# Shaping an antibody against a DUF6948 protein

The starting design is an antibody Fv whose heavy and light loops both reach the target, a DUF6948 domain-containing protein from Xanthomonadales.

Target sequence: MTAKKTASRPVIVCTEHRGVFFGYADDTSGNTIKLERARMAIRFGTTRGLVELAETGPTSSSKVSARADVDIRKVTAVFEVTPAAVEKWENA

Starting design: VH: DVQLQESGPSLVKPSQTLSLTCSVTGDSLRDGEYSWIRKFPGNRLEYMGFVVYEEMISYNPSLKSRISITRDTSKNQYYLDLNSVTTEDTATYYCANNHTGYWGQGTLVTVSA VL: DIVLTQSPATLSVTPGNSVSLSCRASQSVGRDLHWYQQKSHESPRLLIKYASELVSGIPSRFSGSGSGTDFTLSINSVETEDFGMYFCQQDFDAPLTFGGGTKLEIK

Co-folded model of the target and the binder:
Amino acid sequence: MTAKKTASRPVIVCTEHRGVFFGYADDTSGNTIKLERARMAIRFGTTRGLVELAETGPTSSSKVSARADVDIRKVTAVFEVTPAAVEKWENA
Amino acid sequence: DVQLQESGPSLVKPSQTLSLTCSVTGDSLRDGEYSWIRKFPGNRLEYMGFVVYEEMISYNPSLKSRISITRDTSKNQYYLDLNSVTTEDTATYYCANNHTGYWGQGTLVTVSA
Amino acid sequence: DIVLTQSPATLSVTPGNSVSLSCRASQSVGRDLHWYQQKSHESPRLLIKYASELVSGIPSRFSGSGSGTDFTLSINSVETEDFGMYFCQQDFDAPLTFGGGTKLEIK
Repeated sequence: MTAKKTASRPVIVCTEHRGVFFGYADDTSGNTIKLERARMAIRFGTTRGLVELAETGPTSSSKVSARADVDIRKVTAVFEVTPAAVEKWENA
Repeated sequence: DVQLQESGPSLVKPSQTLSLTCSVTGDSLRDGEYSWIRKFPGNRLEYMGFVVYEEMISYNPSLKSRISITRDTSKNQYYLDLNSVTTEDTATYYCANNHTGYWGQGTLVTVSA
Repeated sequence: DIVLTQSPATLSVTPGNSVSLSCRASQSVGRDLHWYQQKSHESPRLLIKYASELVSGIPSRFSGSGSGTDFTLSINSVETEDFGMYFCQQDFDAPLTFGGGTKLEIK
């Protein structure tokens, strides 16, 4: 009856329309992902693009959105996010 | 450098829809995060919602059944519609750019019979 | 919703003296706490972002400190143009919220 709440894990989710979202998800297996406290990359601010956002996170040149809970549709990719990148995303 | 200007009616009757426009200059709506905020009599501020590009719109849950934020990037404008207003919706309404922290001048909207 | 509680509600001060304004969050917001000033008949102006980062163009007599749940805005040697309302605002989690404000007024 009581569902086991697994800890949501940090991910970057990409969409068909080139949206890039950082947030927390407990299920990434579908074409729609519920992403908690999501932040969208408005401007990457990186020299290596999306990979850098996952590996080391946004920079002082990046622009990210305020947090919101969203259902992300038309997912094209999910990236694991390093602990160092998570800290940068949370402090952006 | 970014400038915002609210426009719309100053008086709305109860049960009608409050509709406001924010005109943005000095930045493209496609490149920013833009919001609506209101200030009630007594100095209470309420964040109503924001929009980022075409894919992310967030509403304050307290308004979710009544609020709509839309945009027209060709005019570089975004809009607030608040349905079924009551006198409790009387407030000064502001649009703002979240990354610069700049707000428009604000427009007082009175909801009165 | 994250509630921000500002104290005191009103602070009377003689120009030249220093003051501190408090903002407390109902849960941790990390450093995602920002301060605005609003003078009569003006729109709010961002003073401090991320708890302690002074915004370009804001006088150095303004400073911010704190993290987590307890935050302070300090004004060293208050000037007459500083009187007005001060609001804290968090963007750690939706919905974004403001504190109830502190009115800074001349003694």

Every structure and binding effect described here is computed, not measured. Binder residues carry the prefix H: or L:, target residues carry none, and numbering runs sequentially along each chain instead of following an antibody scheme.

H:Asp31, H:Glu33, H:Phe50 and H:His99 meet the target loop from Lys63 to Ala66. In CDR-H2, H:Val52 rests on Ile42, H:Tyr53 on Met40, and H:Met56 on Met40 and Ala68, while H:Glu55 reaches Thr15 and Phe21. On the light side, L:Asp32 forms a salt bridge with Arg67, the backbone of L:Phe92 hydrogen-bonds to that same arginine, and L:Tyr50 bonds to the backbone of Ala92. L:Asp93 lies near the similarly charged Asp69.

Each design edits the running best, initially this one, and is compared with it.

## The Arg67 loop and the Met40 surface

Q: Does L:F92Y leave the predicted affinity intact?

A: Yes, it is predicted to stay about the same. L:Tyr92 keeps the backbone hydrogen bond to Arg67, lies against Arg37 and Arg67, and adds a hydrogen bond to Arg37. The extra contacts bring no clear gain, perhaps because water serves these polar groups about as well. The starting design remains the running best.

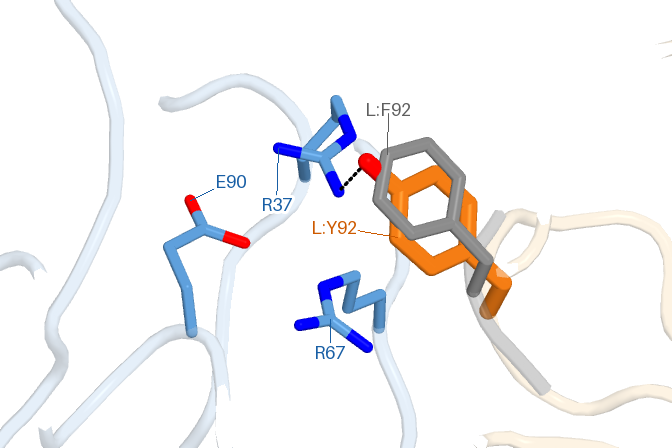
L:F92Y beside Arg37, Arg67 and Glu90, with the old side chain gray, the new one orange and target residues blue. Only one of the repeated predictions is pictured each time, with dashes for its possible hydrogen bonds; the text goes by what most predictions agree on, which may be fewer bonds.

Q: Will H:E55D let the binder engage the target more strongly?

A: Yes, more strongly in the prediction. H:Glu55 hydrogen-bonds to Thr15 and leans on Phe21, whereas the shorter H:Asp55 sits against Met40. H:Tyr53 leaves Met40, but H:Val52 gains it, H:Met56 reaches Phe21, and L:Ala94 meets Ala68. The benefit may come from this resettling more than from the aspartate itself. This design becomes the running best.

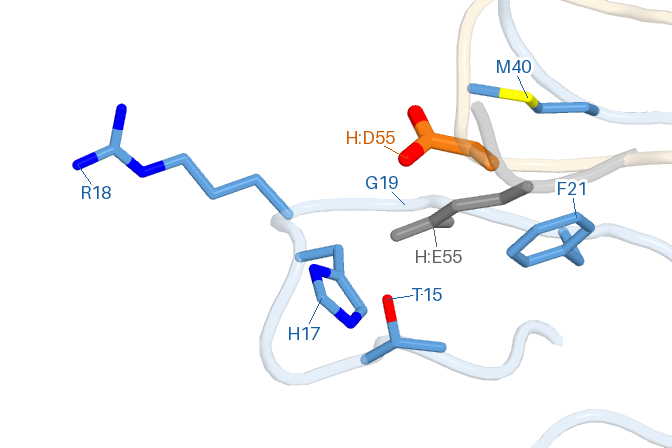
H:E55D near Thr15, His17, Phe21 and Met40.

Q: What is H:F50L + L:D32E + L:F92L likely to do to binding?

A: Likely diminish it greatly, and the edits are dropped. Beforehand, H:Phe50 covers Ala66 and Ala68, L:Asp32 pairs with Arg67, and L:Phe92 brushes Arg37 and Arg67. Afterward, the binder cannot be placed reliably. Removing two rings and lengthening an acid may spoil the fit around this loop, but no single edit can be blamed.

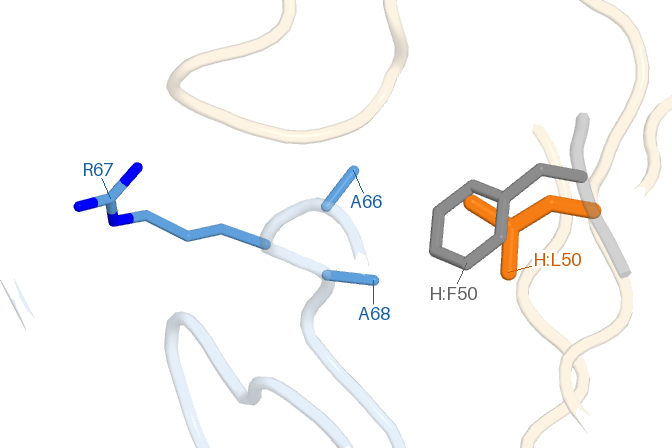
H:F50L beside Ala66, Arg67 and Ala68.

Q: Does H:V52Y reduce predicted binding to the target?

A: Yes, it reduces it sharply, so valine stays. H:Val52 nestles against Met40 and Ile42, a natural match for a small hydrophobic side chain. With tyrosine, no dependable bound arrangement emerges, which suggests the ring is too large for the space.

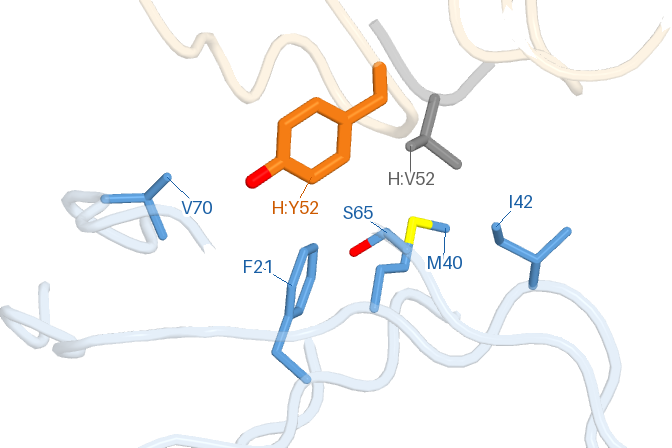
H:V52Y among Phe21, Met40, Ile42, Ser65 and Val70.

## The light loops and the target's C-terminal end

Q: Does L:D32Y leave the modelled affinity intact?

A: No, modelled affinity actually increases. The salt bridge to Arg67 goes, but L:Tyr32 hydrogen-bonds to Arg39 and to the backbone of Glu90, Asn91 and Ala92, while lying against the last two. L:Phe92 also regains its backbone bond to Arg67. A long, flat side chain with a polar tip apparently offers more here than one charge pair. This is the new running best.

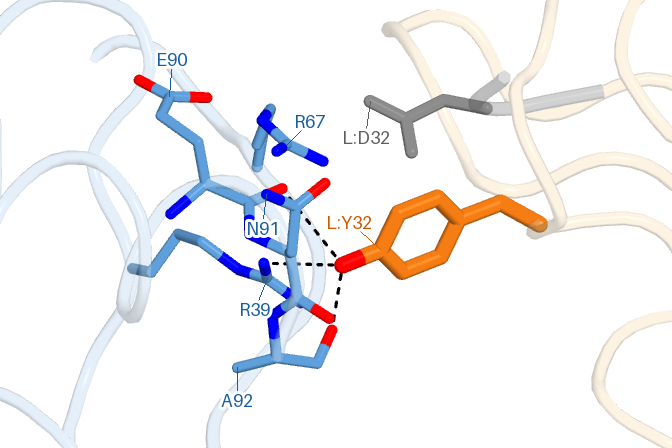
L:D32Y with Arg39, Arg67, Glu90, Asn91 and Ala92.

Q: Is L:D93I expected to let the binder engage the target more strongly?

A: Yes, stronger engagement is expected. L:Asp93 has no lasting partner in the running best, whereas L:Ile93 rests on Arg37 and Arg67. Arginine has a hydrocarbon stem that a nonpolar side chain can cover, which plausibly explains the gain. The edit is carried forward, although H:Glu33 slips off Ser65 and H:Met56 off Ala38.

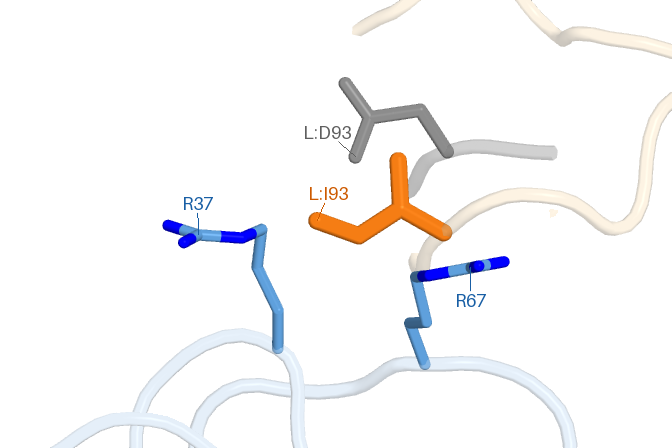
L:D93I beside Arg37 and Arg67.

Q: What is H:M56F + L:Y32D + L:S52T likely to do to binding?

A: Likely diminish it, so the running best stands. H:Phe56 keeps the methionine's contacts with Phe21, Met40, Ala68 and Val70 and adds Ser65, though H:Asp55 loses Phe21. Neither serine nor threonine at L:52 holds onto the target. L:Asp32 recovers the Arg67 salt bridge but gives up the tyrosine's bonds to Arg39, Glu90 and Ala92. That reversal is the leading suspect, since the opposite edit helps on its own.

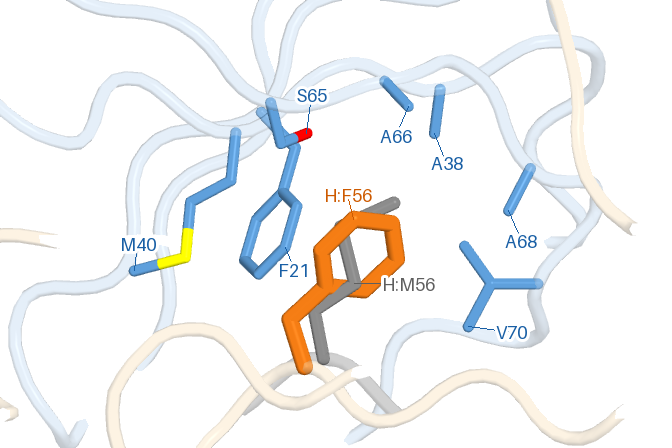
H:M56F among Phe21, Met40, Ser65, Ala68 and Val70.

Q: Does H:D55S + L:Y32R + L:L96Y reduce computed binding?

A: Yes, computed binding falls steeply, and none of the edits is kept. In the running best, H:Asp55 bonds to Thr15 and His17, L:Tyr32 ties Arg39 to the target's end, and L:Leu96 grazes Ala66. The edited binder has no trustworthy placement. An arginine near Arg39 and Arg67 could be repelled, and a tyrosine could crowd Ala66, but the effects cannot be separated.

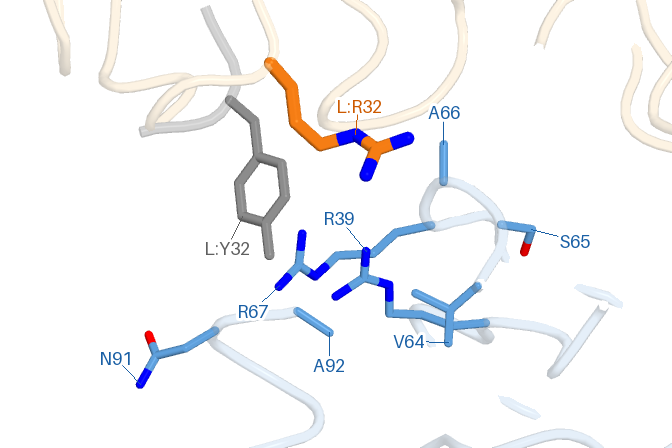
L:Y32R near Arg39, Arg67, Asn91 and Ala92.

Q: Does L:I93K leave the predicted affinity intact?

A: No, predicted affinity drops a long way, and isoleucine stays. L:Lys93 makes no stable contact where L:Ile93 covers Arg37 and Arg67, and L:Tyr32 shifts its packing from Arg39 to Arg67. The lysine probably both sacrifices the nonpolar fit and brings a positive charge toward two arginines.

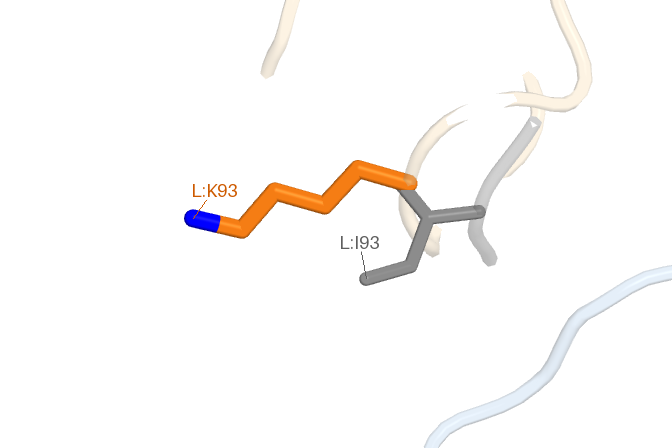
L:I93K with the old binder laid onto the new pose, and no target residue close enough to be drawn.

## The heavy loops from Phe21 to Lys63

Q: Will H:V52F + H:M56F let the binder engage the target more strongly?

A: No, far less strongly in the prediction, and the pair is discarded. H:Phe52 keeps Met40 and Ile42 and adds Ser65. H:Phe56 holds Phe21 and Val70 but lacks the methionine's contacts with Met40 and Ala68, and H:Asp55 loses Phe21. Because H:Phe56 does reach Met40 and Ala68 when valine is its neighbor, the two rings seem to compete for room.

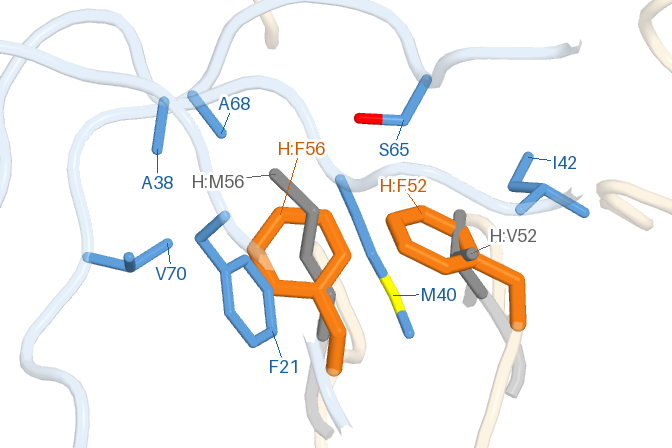
H:V52F + H:M56F with Phe21, Met40, Ile42, Ser65, Ala68 and Val70.

Q: What is H:D31G + H:S58E likely to do to binding?

A: Likely diminish it, leaving the running best unchanged. H:Gly31 preserves the backbone bond to Lys63. H:Glu58 presses on Ala68, which the serine only skims, and H:Met56 loses Val70. Glycine may loosen CDR-H1, or the acid may sit poorly on a nonpolar surface, and the contacts do not settle which.

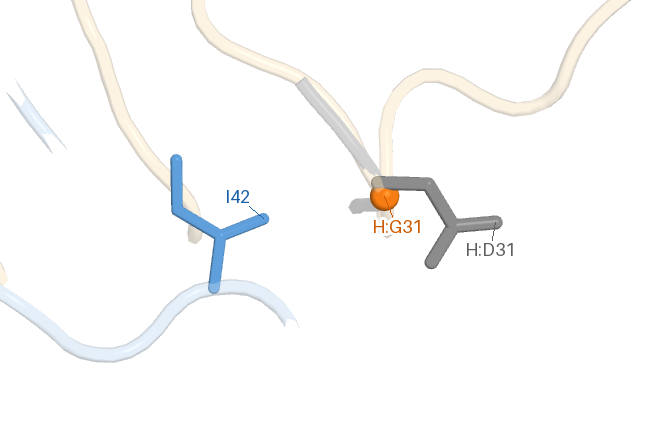
H:D31G with Ile42 nearby.

Q: Does H:E33Q + H:D55E + H:M56F reduce predicted binding?

A: No, it increases it. H:Gln33 keeps the glutamate's hydrogen bond to the Ala66 backbone, which needs no charge, and adds contact with Ser65. H:Phe56 spans Phe21, Met40, Ala68 and Val70 as methionine does, and also reaches Ser65. The restored H:Glu55 only brushes Thr15 and His17, giving up the aspartate's hydrogen bonds and packing. Broader coverage by the other two may outweigh that loss, but the credit belongs to the set. All three edits enter the running best.

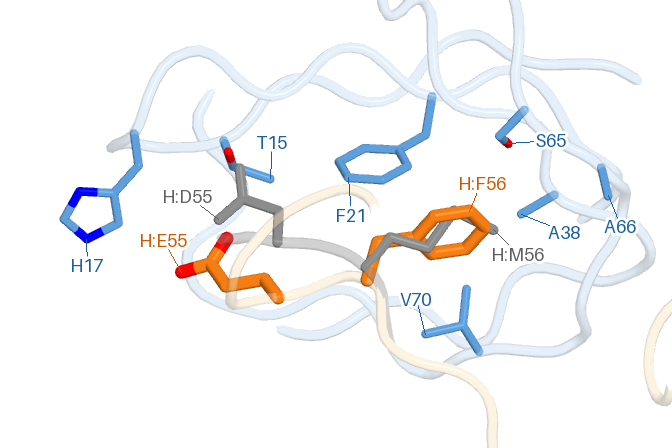
H:D55E + H:M56F with Thr15, His17, Phe21, Ser65 and Val70.

Q: Does H:T100D leave the computed affinity intact?

A: Yes, computed affinity is essentially unchanged. Neither threonine nor aspartate at this CDR-H3 position makes a persistent contact. Lys63 is nearby, but an opposite charge in the neighborhood does not guarantee a salt bridge. The running best keeps threonine.

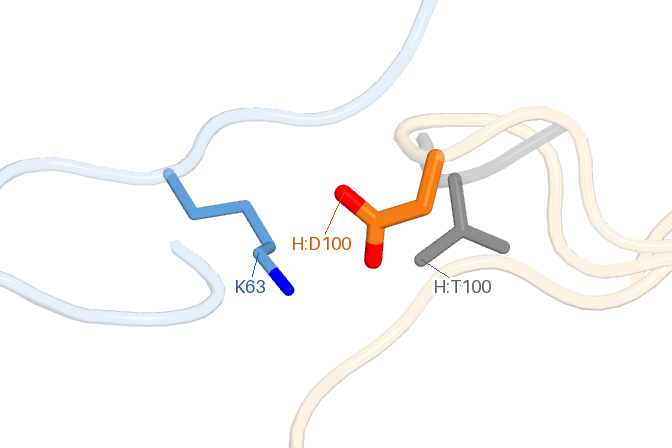
H:T100D near Lys63.

Q: Will H:D31N + H:Y53V let the binder engage the target more strongly?

A: Yes, binding is predicted to strengthen, and this design becomes the running best. H:Asn31 keeps the backbone bond to Lys63, and H:Val53 rests on Met40 just as the tyrosine does. These unchanged contacts do not explain the gain, and neither edit is tested alone. They do show that neither contact requires the original charge or ring.

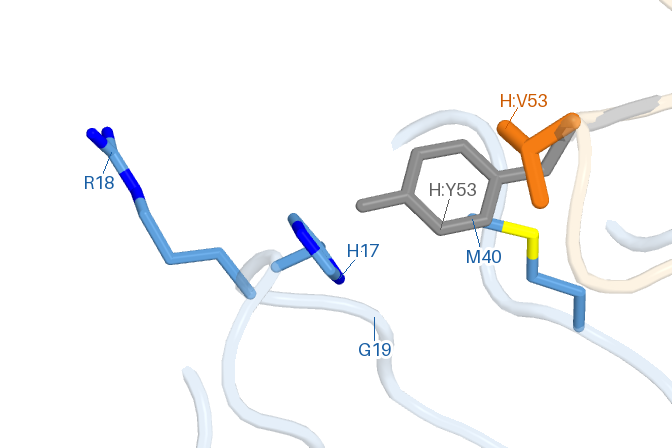
H:Y53V near His17, Arg18, Gly19 and Met40.

## The rim at Thr15 and His17

Q: What is H:E55Q likely to do to binding?

A: Likely little or nothing. H:Glu55 has only glancing contact with Thr15, His17, Phe21 and Val70, and H:Gln55 just grazes His17. The charge seems to matter little in this setting, and the running best retains glutamate.

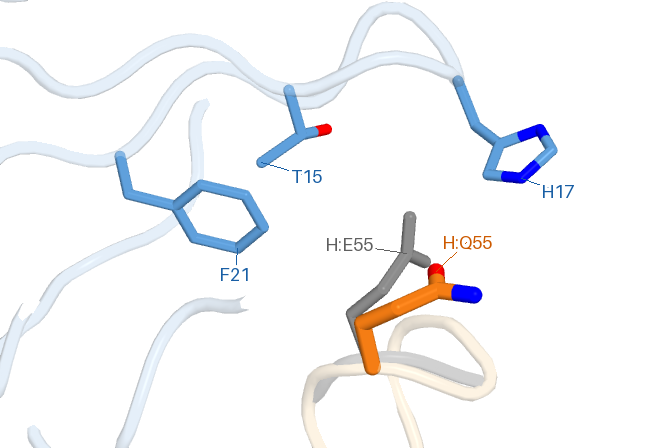
H:E55Q beside Thr15, His17 and Phe21.

Q: Does H:E55P reduce modelled binding?

A: Yes, it reduces it, so the edit is dropped. H:Pro55 trades the glutamate's faint contacts at Thr15, His17 and Phe21 for equally faint ones at Asp71 and Ile72, still skimming Val70, while H:Phe56 gains Arg39. Proline restricts the backbone and lacks an amide hydrogen, so it may distort the CDR-H2 turn.

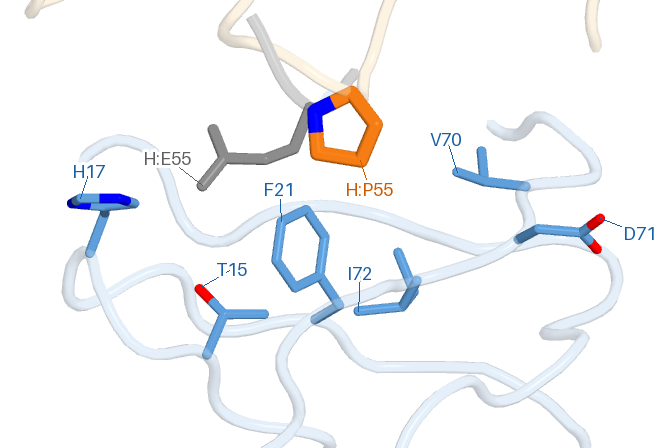
H:E55P with Thr15, His17, Phe21, Val70, Asp71 and Ile72.

## What this target wants from a binder

The overall best design carries H:D31N + H:E33Q + H:Y53V + H:M56F + L:D32Y + L:D93I, with H:55 back at glutamate. It is predicted to bind far better than the start, through a confidently modelled interface.

Final design: VH: DVQLQESGPSLVKPSQTLSLTCSVTGDSLRNGQYSWIRKFPGNRLEYMGFVVVEEFISYNPSLKSRISITRDTSKNQYYLDLNSVTTEDTATYYCANNHTGYWGQGTLVTVSA VL: DIVLTQSPATLSVTPGNSVSLSCRASQSVGRYLHWYQQKSHESPRLLIKYASELVSGIPSRFSGSGSGTDFTLSINSVETEDFGMYFCQQDFIAPLTFGGGTKLEIK

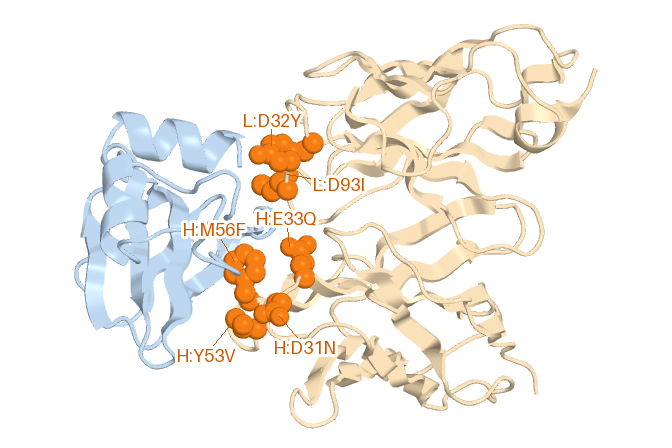
The whole final complex, with the target pale blue, the binder pale orange and side chains that differ from the start as orange spheres.

On the heavy side, the predictions favor closely fitted hydrophobic side chains. H:Val52 covers Met40 and Ile42, H:Val53 joins it on Met40, and H:Phe50 rests on Ala66. H:Phe56 spreads across Phe21, Ala38, Ser65, Ala68 and Val70, though it only ever arrives with other edits.

Along the loop from Lys63 to Arg67, they favor hydrogen bonds that involve backbone atoms and need no charge pair. H:Asn31 bonds to Lys63, H:His99 to Val64, H:Gln33 to Ala66, and both L:Phe92 and L:Ala94 to Arg67.

On the light side, the clearest preferences are tyrosine at L:32, linking Arg39 to the backbone of Glu90 and Ala92, and nonpolar isoleucine at L:93 against Arg67. L:Arg31 adds a bond to the Asn91 backbone.

The predictions disfavor an aromatic ring at H:52, lysine at L:93, proline at H:55, and giving up L:Tyr32 for a salt bridge. They leave some freedom elsewhere, accepting tyrosine at L:92, aspartate at H:100 and glutamine at H:55 with little change.